The target was the putative tail fiber protein gp53-like C-terminal domain-containing protein from Enterobacteriaceae.

Target sequence: MSFFELSGIGTDNLIAKFPNGLIIQVFRRSFVNSATVAVPVITPTTYPTPFPSGLWGVFATKSTYAQVSMSCESATSTGFNIVTVLNTGAGGAATASSAYFIALGY

Starting antibody Fv, numbered sequentially along each chain: VH: QVQLQESGPGLVKPSETLSLTCTVSGYPVDGKYHWNWIRQPFGKGLEWMGYIYGKDKTEFNPSLKNRVTISRDTSKNQFSLKLSSVTAADTAVYYCARTNSSRVIAYWGQGTTVTVSS VL: DIQMTQSPSSLSASVGDRVTITCRASQDIDQLLNWYQQKPGKAPKLLIYYAEFLESGVPSRFSGSGSGTDYTFTISSLQPEDIATYFCQQLFDSHRTFGGGTKLEIK

In silico complex, binder last:
Amino acid sequence: MSFFELSGIGTDNLIAKFPNGLIIQVFRRSFVNSATVAVPVITPTTYPTPFPSGLWGVFATKSTYAQVSMSCESATSTGFNIVTVLNTGAGGAATASSAYFIALGY
Amino acid sequence: QVQLQESGPGLVKPSETLSLTCTVSGYPVDGKYHWNWIRQPFGKGLEWMGYIYGKDKTEFNPSLKNRVTISRDTSKNQFSLKLSSVTAADTAVYYCARTNSSRVIAYWGQGTTVTVSS
Amino acid sequence: DIQMTQSPSSLSASVGDRVTITCRASQDIDQLLNWYQQKPGKAPKLLIYYAEFLESGVPSRFSGSGSGTDYTFTISSLQPEDIATYFCQQLFDSHRTFGGGTKLEIK
């Protein structure tokens, strides 16, 4: 008998539900890079499944080498904004980057 | 409330250069967005031609890149299209357009018709 | 270059019908796709961006979905003012390829 649920193994959308109500979601998303130094670009996105009671936090590390800073902003129980800012004038060749995200909530 | 308006000759002879200007109001053309040209032959689909951004960086549609030039004039708040060596296939409605904060093309001019004929 | 194949090329439907239009990309574009509406004689208008997000002021009867190479645009209950040509457009790379369009008519 399992007292936790795990779905999405082998996909870009992993959902783990624990008996105490904790939900952990691990997912990969592409997002749009800023093309002009110091100018933010916003890519909205959603969790694999909405958090029914609330989001505690969402975190990421960029999977690509592009010279953009990335942050997770304006998070709600359904999704958040991925915000990029170009760091140097040498960047901007790649339109998109990707990252793995981990979101925790209940 | 940014507004864009295309202007230029409605008739161009074959082999000549098509030249259009987009006049921008409500936001500076040397700002943070991408400034695009898109065309649409009558009754047909949309074809992205290219954009200008940053410090005069450009990207062009590969099928057109040897014929297309995009430039801007910050003193007049305008950006311009030149398409060289035109043929009847270049007859279309030409739109200028700007991106939003998500790099999505969201603000369009009304369009201007250019006919290529002798 | 990323090709966008849009289907059907034309469609007739009655007021109140559910309408579905599809786009297929020649490669995975990871939801970096927009939907535009173009009424006759007008410039295109952005309806949906990044496959599923509704542009501000766009009625909730419009929606988008999809992933990978296959994307769907839906009007849940067709209204008379929805007569237009609809275009998808990818932004995965800088070359901004549009689909061929779907002309929607009321029968």
């Amino acid at each position: 008998m399992s007292f936790f649920e795990l779905s999405g193994i082998g996909t870009d959308n992993l959902i783990a539900k624990f008996p105490n109500g904790l939900i952990i979601q691990v997912f990969r998303r592409s997002f749009v890079n800023s093309a002009t130094v110091a100018v933010p670009v916003i890519t909205p996105t959603t969790y694999p499944t909405p958090f029914p009671s609330g989001l505690w936090g969402v975190f990421a590390t960029k999977s690509t080498y592009a010279q953009v800073s990335m942050s997770c902003e304006s998070a709600t129980s359904t999704g958040f904004n991925i915000v990029t800012v170009l760091n140097t004038g040498a960047g901007g060749a790649a339109t998109a980057s990707s990252a793995y995200f981990i979101a925790l909530g209940y | 409330q940014v507004q864009l308006q295309e202007s230029g000759p409605g008739l161009v002879k074959p082999s000549e250069t098509l030249s259009l200007t987009c006049t921008v109001s409500g936001y500076p053309v040397d700002g943070k967005y991408h400034w695009n040209w898109i065309r649409q032959p009558f009754g047909k689909g949309l074809e992205w031609m290219g954009y200008i951004y940053g410090k005069d960086k450009t990207e062009f549609n590969p099928s057109l890149k040897n014929r297309v030039t995009i430039s801007r004039d910050t003193s007049k708040n305008q950006f311009s299209l030149k398409l060289s060596s035109v043929t009847a296939a270049d007859t279309a409605v030409y739109y200028c357009a700007r991106t939003n904060s998500s790099r999505v093309i969201a603000y369009w001019g009304q369009g201007t018709t250019v006919t290529v004929s002798s | 270059d990323i090709q966008m194949t849009q289907s059907p090329s034309s469609l007739s439907a009655s007021v109140g019908d559910r309408v579905t239009i599809t786009c297929r990309a020649s490669q995975d574009i990871d939801q970096l796709l927009n939907w535009y509406q173009q009424k006759p004689g007008k410039a295109p208008k952005l309806l949906i961006y990044y496959a599923e997000f509704l542009e501000s002021g766009v009625p909730s009867r419009f929606s988008g979905s999809g992933s990978g190479t296959d994307y769907t645009f839906t009007i849940s209950s067709l209204q008379p003012e929805d007569i237009a040509t609809y275009f998808c457009q990818q932004l995965f790379d800088s070359h901004r390829t549009f689909g061929g369009g779907t002309k929607l008519e009321i029968k």

All structures and binding effects here were predicted by a model, not measured in experiments.

## Trial 1

The mutations were heavy Gly54→Arg and light Asp30→Tyr, Tyr49→Gly and Phe53→Trp. Gly54 had grazed target Thr36, and Asp30 had formed a salt bridge with target Arg28 and hydrogen bonds with target Ser30. Both aromatic rings had rested on target Pro44, with Phe53 also covering Thr45 and Thr46.

Predicted affinity decreased sharply from the starting baseline, and no reliable complex emerged. Losing both a charge pair and a ring against proline may have contributed.

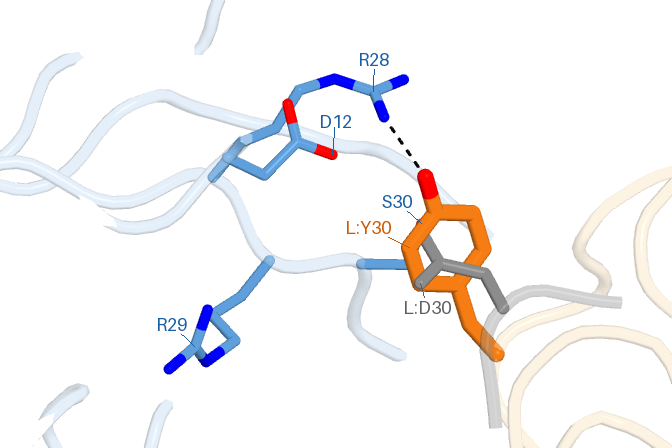
Light Asp30→Tyr near target Arg28, Arg29 and Ser30, with the old side chain gray, the new one orange and target residues blue. In every panel, a dashed line is a polar contact in that particular model; only those that persist from model to model count as bonds in the text.

## Trial 2

Heavy Pro28→Ser, Asn100→Asp and Arg103→Asn were combined with light Phe92→Leu. Pro28 and Asn100 had no steady contacts. Arg103 had packed against target Val32 and Val41 and hydrogen-bonded to the Asn33 backbone, while Phe92 had brushed target Thr95 and Ala96.

The calculation strongly disfavored the set. With the binding geometry uncertain, no single cause could be identified.

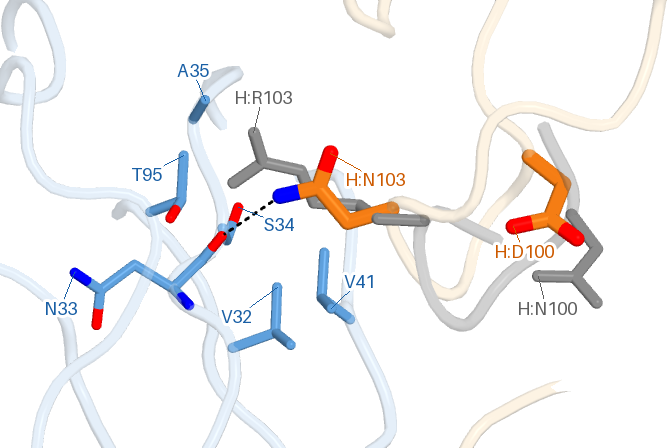
Heavy Arg103→Asn and Asn100→Asp near target Val32, Asn33 and Val41.

## Trial 3

This trial paired heavy Ser101→Lys in CDR-H3 with light Gln31→Tyr in CDR-L1. Ser101 had shared a backbone-to-backbone hydrogen bond with target Ile42, whereas Gln31 had no lasting partner.

Predicted affinity increased greatly, and both mutations entered the baseline. Lys101 kept the bond, which needs no particular side chain, and Tyr31 packed against target Arg29, although light Ser94 lost its backbone bond to target Thr95. An aromatic ring can lie favorably along arginine, but neither mutation was tested alone.

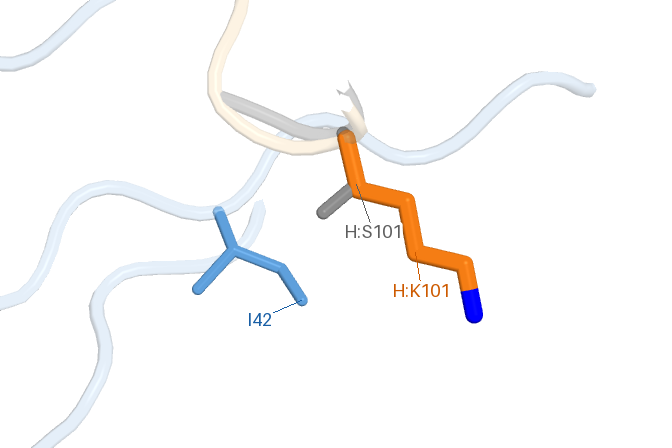
Heavy Ser101→Lys beside target Ile42.

## Trial 4

Heavy Tyr53→Lys accompanied light Tyr31→Phe, Tyr49→Leu and Phe53→Val. In that order, the old rings had contacted target Ala35, Arg29, Pro44 and the Pro44–Thr46 stretch.

Predicted affinity was far lower, and the antibody could not be placed reliably. Three aromatics disappeared together, so the loss of broad, flat packing surfaces was a plausible cause.

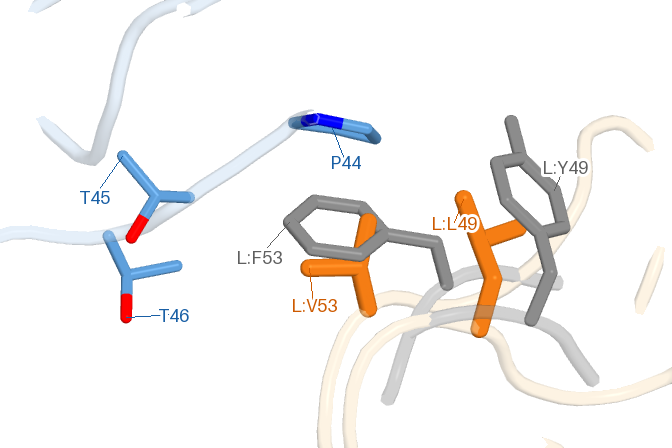
Light Phe53→Val and Tyr49→Leu beside target Pro44, Thr45 and Thr46.

## Trial 5

The mutations were heavy Gly31→Ala, Tyr51→Phe and Lys101→Pro, plus light Phe92→Gly. In the baseline, Gly31 and Lys101 made backbone hydrogen bonds to target Thr36 and Ile42. Tyr51 skimmed target Ala94, and Phe92 now packed against target Ala96.

This combination was heavily disfavored by the calculation and gave no dependable structure. Proline lacks an amide hydrogen and restricts the backbone, so it may have disturbed the pairing with Ile42.

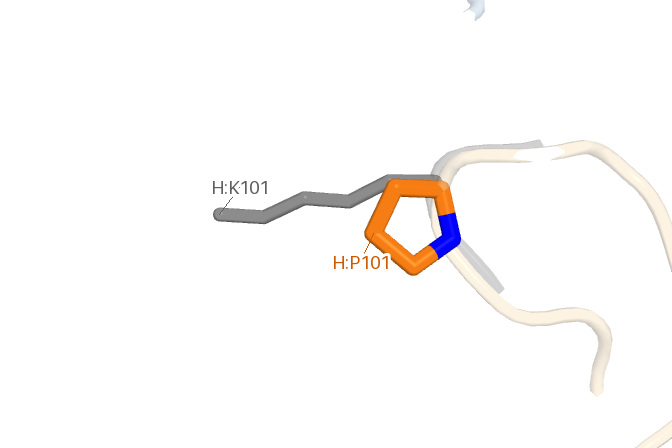
Heavy Lys101→Pro, with no target residue close enough to be drawn.

## Trial 6

Heavy Gly31→Ala returned alongside heavy Ser102→Thr and light Leu91→Ile and Asp93→His. Gly31 had bonded to target Thr36, and Ser102 to the target Ile42 backbone. Leu91 and Asp93 had only grazed target Val32 and Ala94, respectively.

A large decrease in predicted affinity followed, with the complex left unresolved. Threonine retains a hydroxyl, but its added methyl might have crowded the target strand.

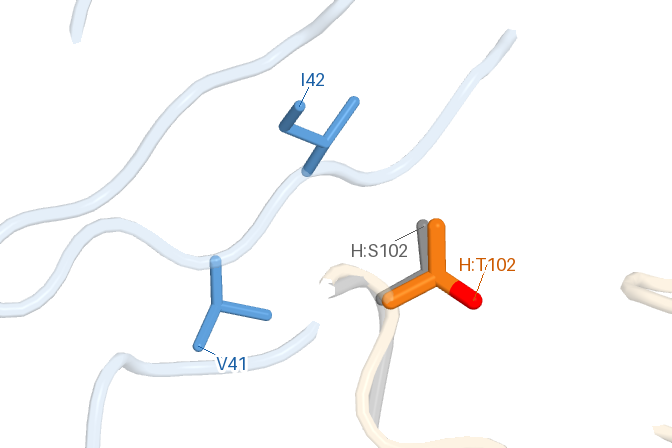
Heavy Ser102→Thr beside target Val41 and Ile42.

## Trial 7

Heavy Lys32→Tyr and Arg103→Leu were made together. Lys32 had lain against target Val39, while Arg103 had reached target Val32, Val41 and the Asn33 backbone.

Predicted affinity was lower. Tyr32 still met Val39, but Leu103 retained only Val41, and heavy Gly31 lost its bond to target Thr36. That lost bond, or a poor fit of either new side chain, could have explained the decrease.

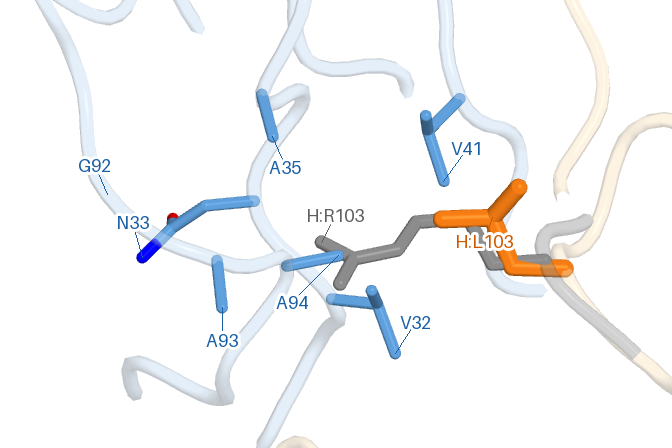
Heavy Arg103→Leu near target Val32, Asn33 and Val41.

## Trial 8

Heavy Gly31→Phe and Tyr53→Phe joined light Tyr31→Arg and Phe53→Met. The heavy residues had contacted target Thr36 and Ala35, and the light residues target Arg29 and Pro44–Thr46.

The calculation went strongly against this variant and yielded no trustworthy arrangement. A bulky ring replacing glycine could have distorted CDR-H1, while flexible methionine may have covered the target strand less well than phenylalanine.

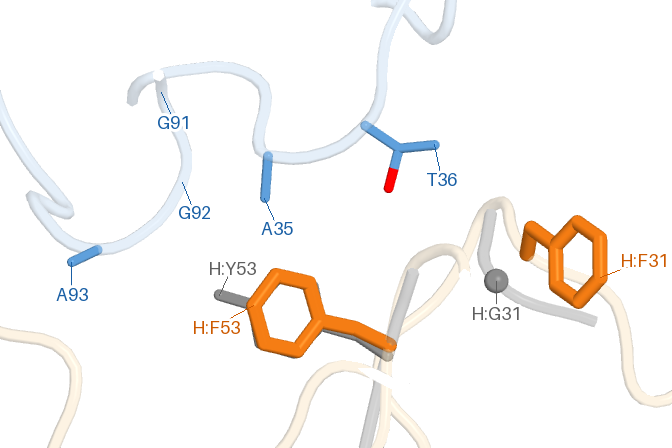
Heavy Tyr53→Phe and Gly31→Phe near target Ala35 and Thr36.

## Trial 9

Heavy Ser102→Glu was tested with light Asp30→Thr, Tyr50→Trp and Asp93→Leu. Ser102 had hydrogen-bonded to target Ile42, and Asp30 to target Ser30. Tyr50 had spanned target Val32, Thr43 and Pro44, while Asp93 made only a glancing contact with target Ala94.

Predicted affinity dropped steeply, and the new contacts could not be established. Glutamate cannot donate a hydrogen bond as serine does, and tryptophan may have been too large for its site.

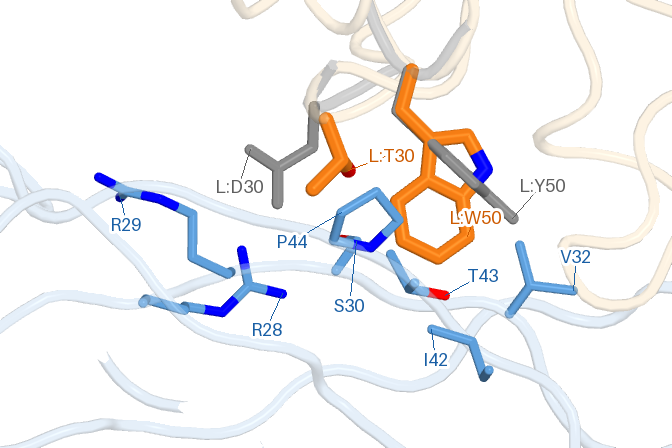
Light Tyr50→Trp and Asp30→Thr, laid onto the baseline pose near target Ser30, Val32, Thr43 and Pro44.

## Trial 10

Heavy Lys32→Arg was paired with light Phe92→Leu. The old side chains had packed against target Val39 and Ala96, respectively.

Predicted affinity was essentially unchanged, so the baseline stayed. Arg32 kept Val39 and added a hydrogen bond to the target Pro40 backbone, while Leu92 only brushed target Thr95 and Ala96. Light Leu32 gained contact with target Ser30, and light Ser94 recovered its bond to Thr95. These gains may have offset the looser packing at position 92.

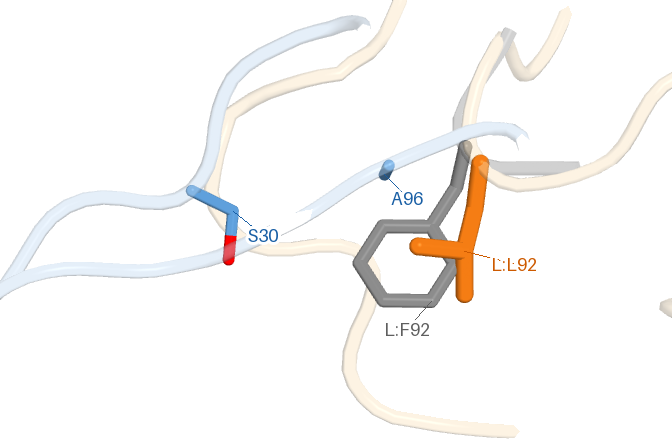
Light Phe92→Leu near target Ser30 and Ala96.

## Trial 11

The mutations were heavy Ser102→Ile and light Tyr31→Trp, Tyr50→Trp and Glu52→His. Ser102 and Glu52 had hydrogen-bonded to target Ile42 and Thr46. Tyr31 had rested on target Arg29, and Tyr50 on target Val32, Thr43 and Pro44.

Much lower affinity was predicted, without a convincing binding mode. Isoleucine removed the serine hydroxyl, and two tryptophans may have overfilled the light-chain interface.

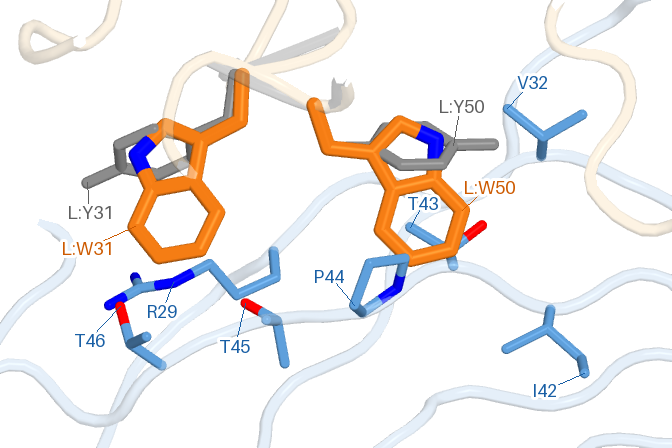
Light Tyr50→Trp and Tyr31→Trp, superposed on the baseline pose near target Arg29, Val32 and Pro44.

## Trial 12

Heavy Arg103→Met came with light Leu32→Ala. Both old residues had packed against target Val32, and Arg103 had also engaged target Val41 and Asn33.

The pair was strongly disfavored by the calculation, which settled on no clear complex. Changing both may have left Val32 poorly covered, though their separate effects remained unknown.

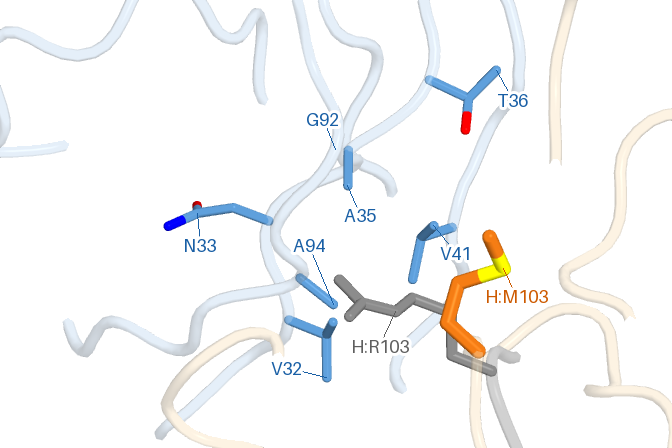
Heavy Arg103→Met near target Val32, Asn33 and Val41.

## Trial 13

The light chain received Asp30→Lys, Tyr50→Glu, Phe53→Tyr and Asp93→Tyr. Asp30 had bonded to target Ser30, Tyr50 and Phe53 had together covered target Val32 and Thr43–Thr46, and Asp93 had skimmed target Ala94.

Predicted affinity decreased greatly, and the docking was unreliable. Lysine put positive charge near target arginines, while glutamate put charge against a largely nonpolar patch. Either could have been costly.

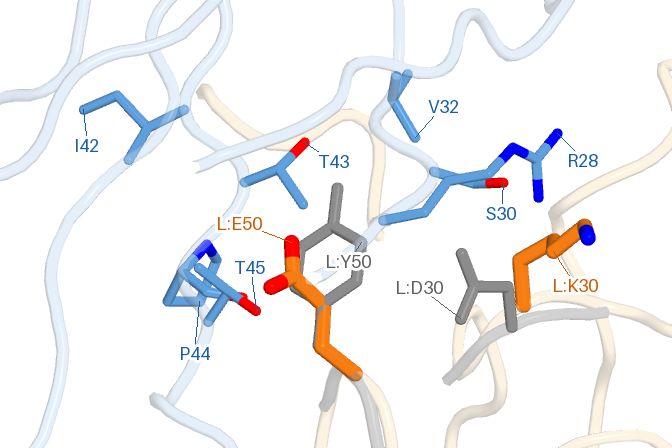
Light Tyr50→Glu and Asp30→Lys, overlaid on the baseline pose near target Arg28, Ser30, Val32 and Pro44.

## Trial 14

Light Asp30→Val was combined with light Phe92→Leu. Asp30 had hydrogen-bonded to both the side chain and backbone of target Ser30, and Phe92 had packed against target Ala96.

Predicted affinity was much lower. Val30 still touched Ser30 but made neither hydrogen bond, Leu92 only grazed target Thr95 and Ala96, and heavy Gly31 lost its bond to target Thr36. Because Leu92 had been tolerated in trial 10, losing the aspartate was the likelier cause.

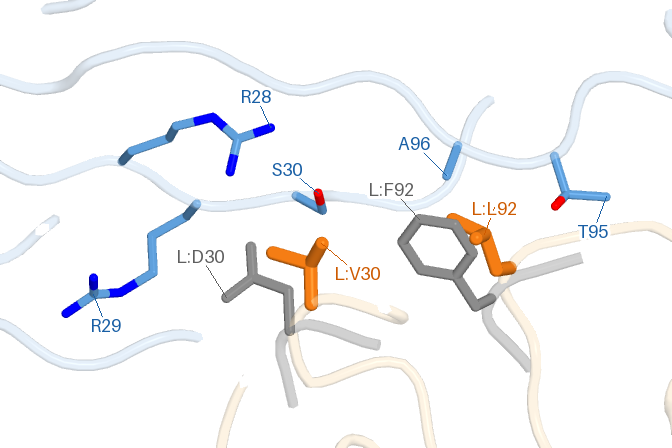
Light Asp30→Val and Phe92→Leu near target Arg28, Ser30, Thr95 and Ala96.

## Trial 15

Heavy Lys32→Arg and Arg103→Gly were combined with light Tyr31→Arg and Phe92→Leu. In that order, the old residues had contacted target Val39; Val32, Asn33 and Val41; Arg29; and Ala96.

Predicted affinity increased, and all four mutations entered the baseline. Arg32 stayed against Val39, while Gly103 and Leu92 made only slight contacts and Arg31 sat near the like charge of Arg29. Light Leu32 gained target Ser30, and light Ser94 regained its bond to target Thr95.

Comparison with trial 10 pointed to Gly103, Arg31 or both, but the contacts did not explain the gain. Glycine may have let CDR-H3 settle more comfortably.

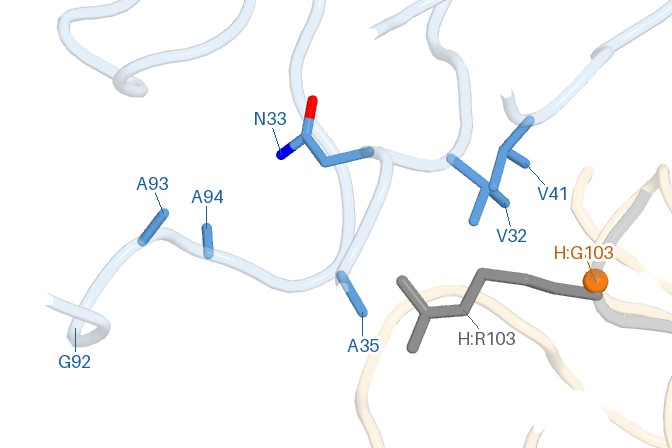
Heavy Arg103→Gly near target Val32, Asn33 and Val41.

## Trial 16

Heavy Lys55→Tyr and Ala106→Lys accompanied light Arg31→Tyr and Asp93→Gln. Neither heavy residue had a steady contact. Arg31 had been close to target Arg29, and Asp93 had brushed target Thr95.

The calculation strongly disfavored this set and left the interface undefined. Tyr31 had been compatible with an earlier baseline, so the other mutations or the changed background may have been responsible.

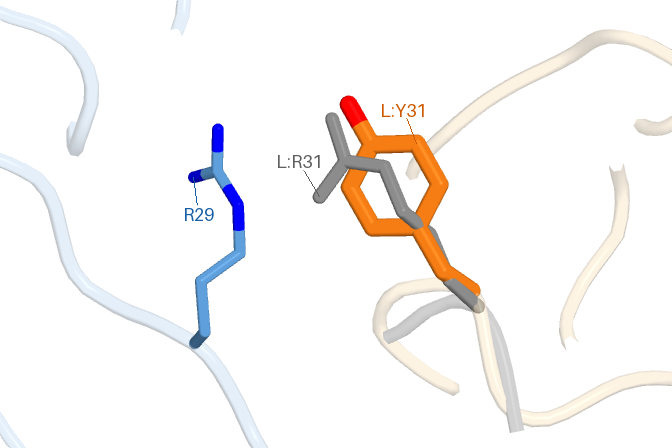
Light Arg31→Tyr beside target Arg29.

## What the predictions favored

The best design came from trial 15, with a confidently modelled interface and far higher predicted affinity than the start. It carried heavy Lys32→Arg, Ser101→Lys and Arg103→Gly, and light Gln31→Arg and Phe92→Leu.

Final sequence: VH: QVQLQESGPGLVKPSETLSLTCTVSGYPVDGRYHWNWIRQPFGKGLEWMGYIYGKDKTEFNPSLKNRVTISRDTSKNQFSLKLSSVTAADTAVYYCARTNKSGVIAYWGQGTTVTVSS VL: DIQMTQSPSSLSASVGDRVTITCRASQDIDRLLNWYQQKPGKAPKLLIYYAEFLESGVPSRFSGSGSGTDYTFTISSLQPEDIATYFCQQLLDSHRTFGGGTKLEIK

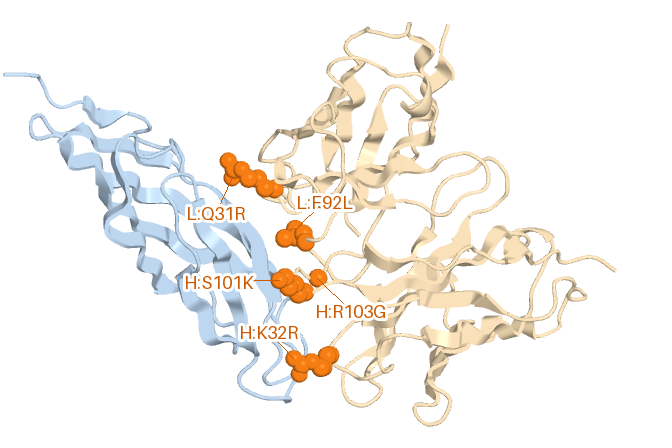
The final complex, with the target pale blue, the binder pale orange and side chains that differ from the start as orange spheres.

The predictions favored a binder that gripped two target strands. On one, target Ser30 was best served by hydrogen bonds from light Asp30, with nonpolar light Leu32 alongside. On the other, target Ile42 paired with the backbone of heavy Lys101 and the small, polar heavy Ser102, while light Tyr49, Tyr50 and Phe53 laid aromatic rings around target Pro44. At the target loops, heavy Gly31 bonded to Thr36, heavy Tyr53 covered Ala35, the long heavy Arg32 lay against Val39, and light Ser94 bonded to Thr95.

The calculations argued against replacing light Asp30, putting proline at heavy 101, enlarging heavy Gly31 or Ser102, or altering the light aromatic cluster, although all of this evidence came from combined mutations. Heavy 103 did not need a large side chain, and light 31 accommodated either tyrosine or arginine in a favored design.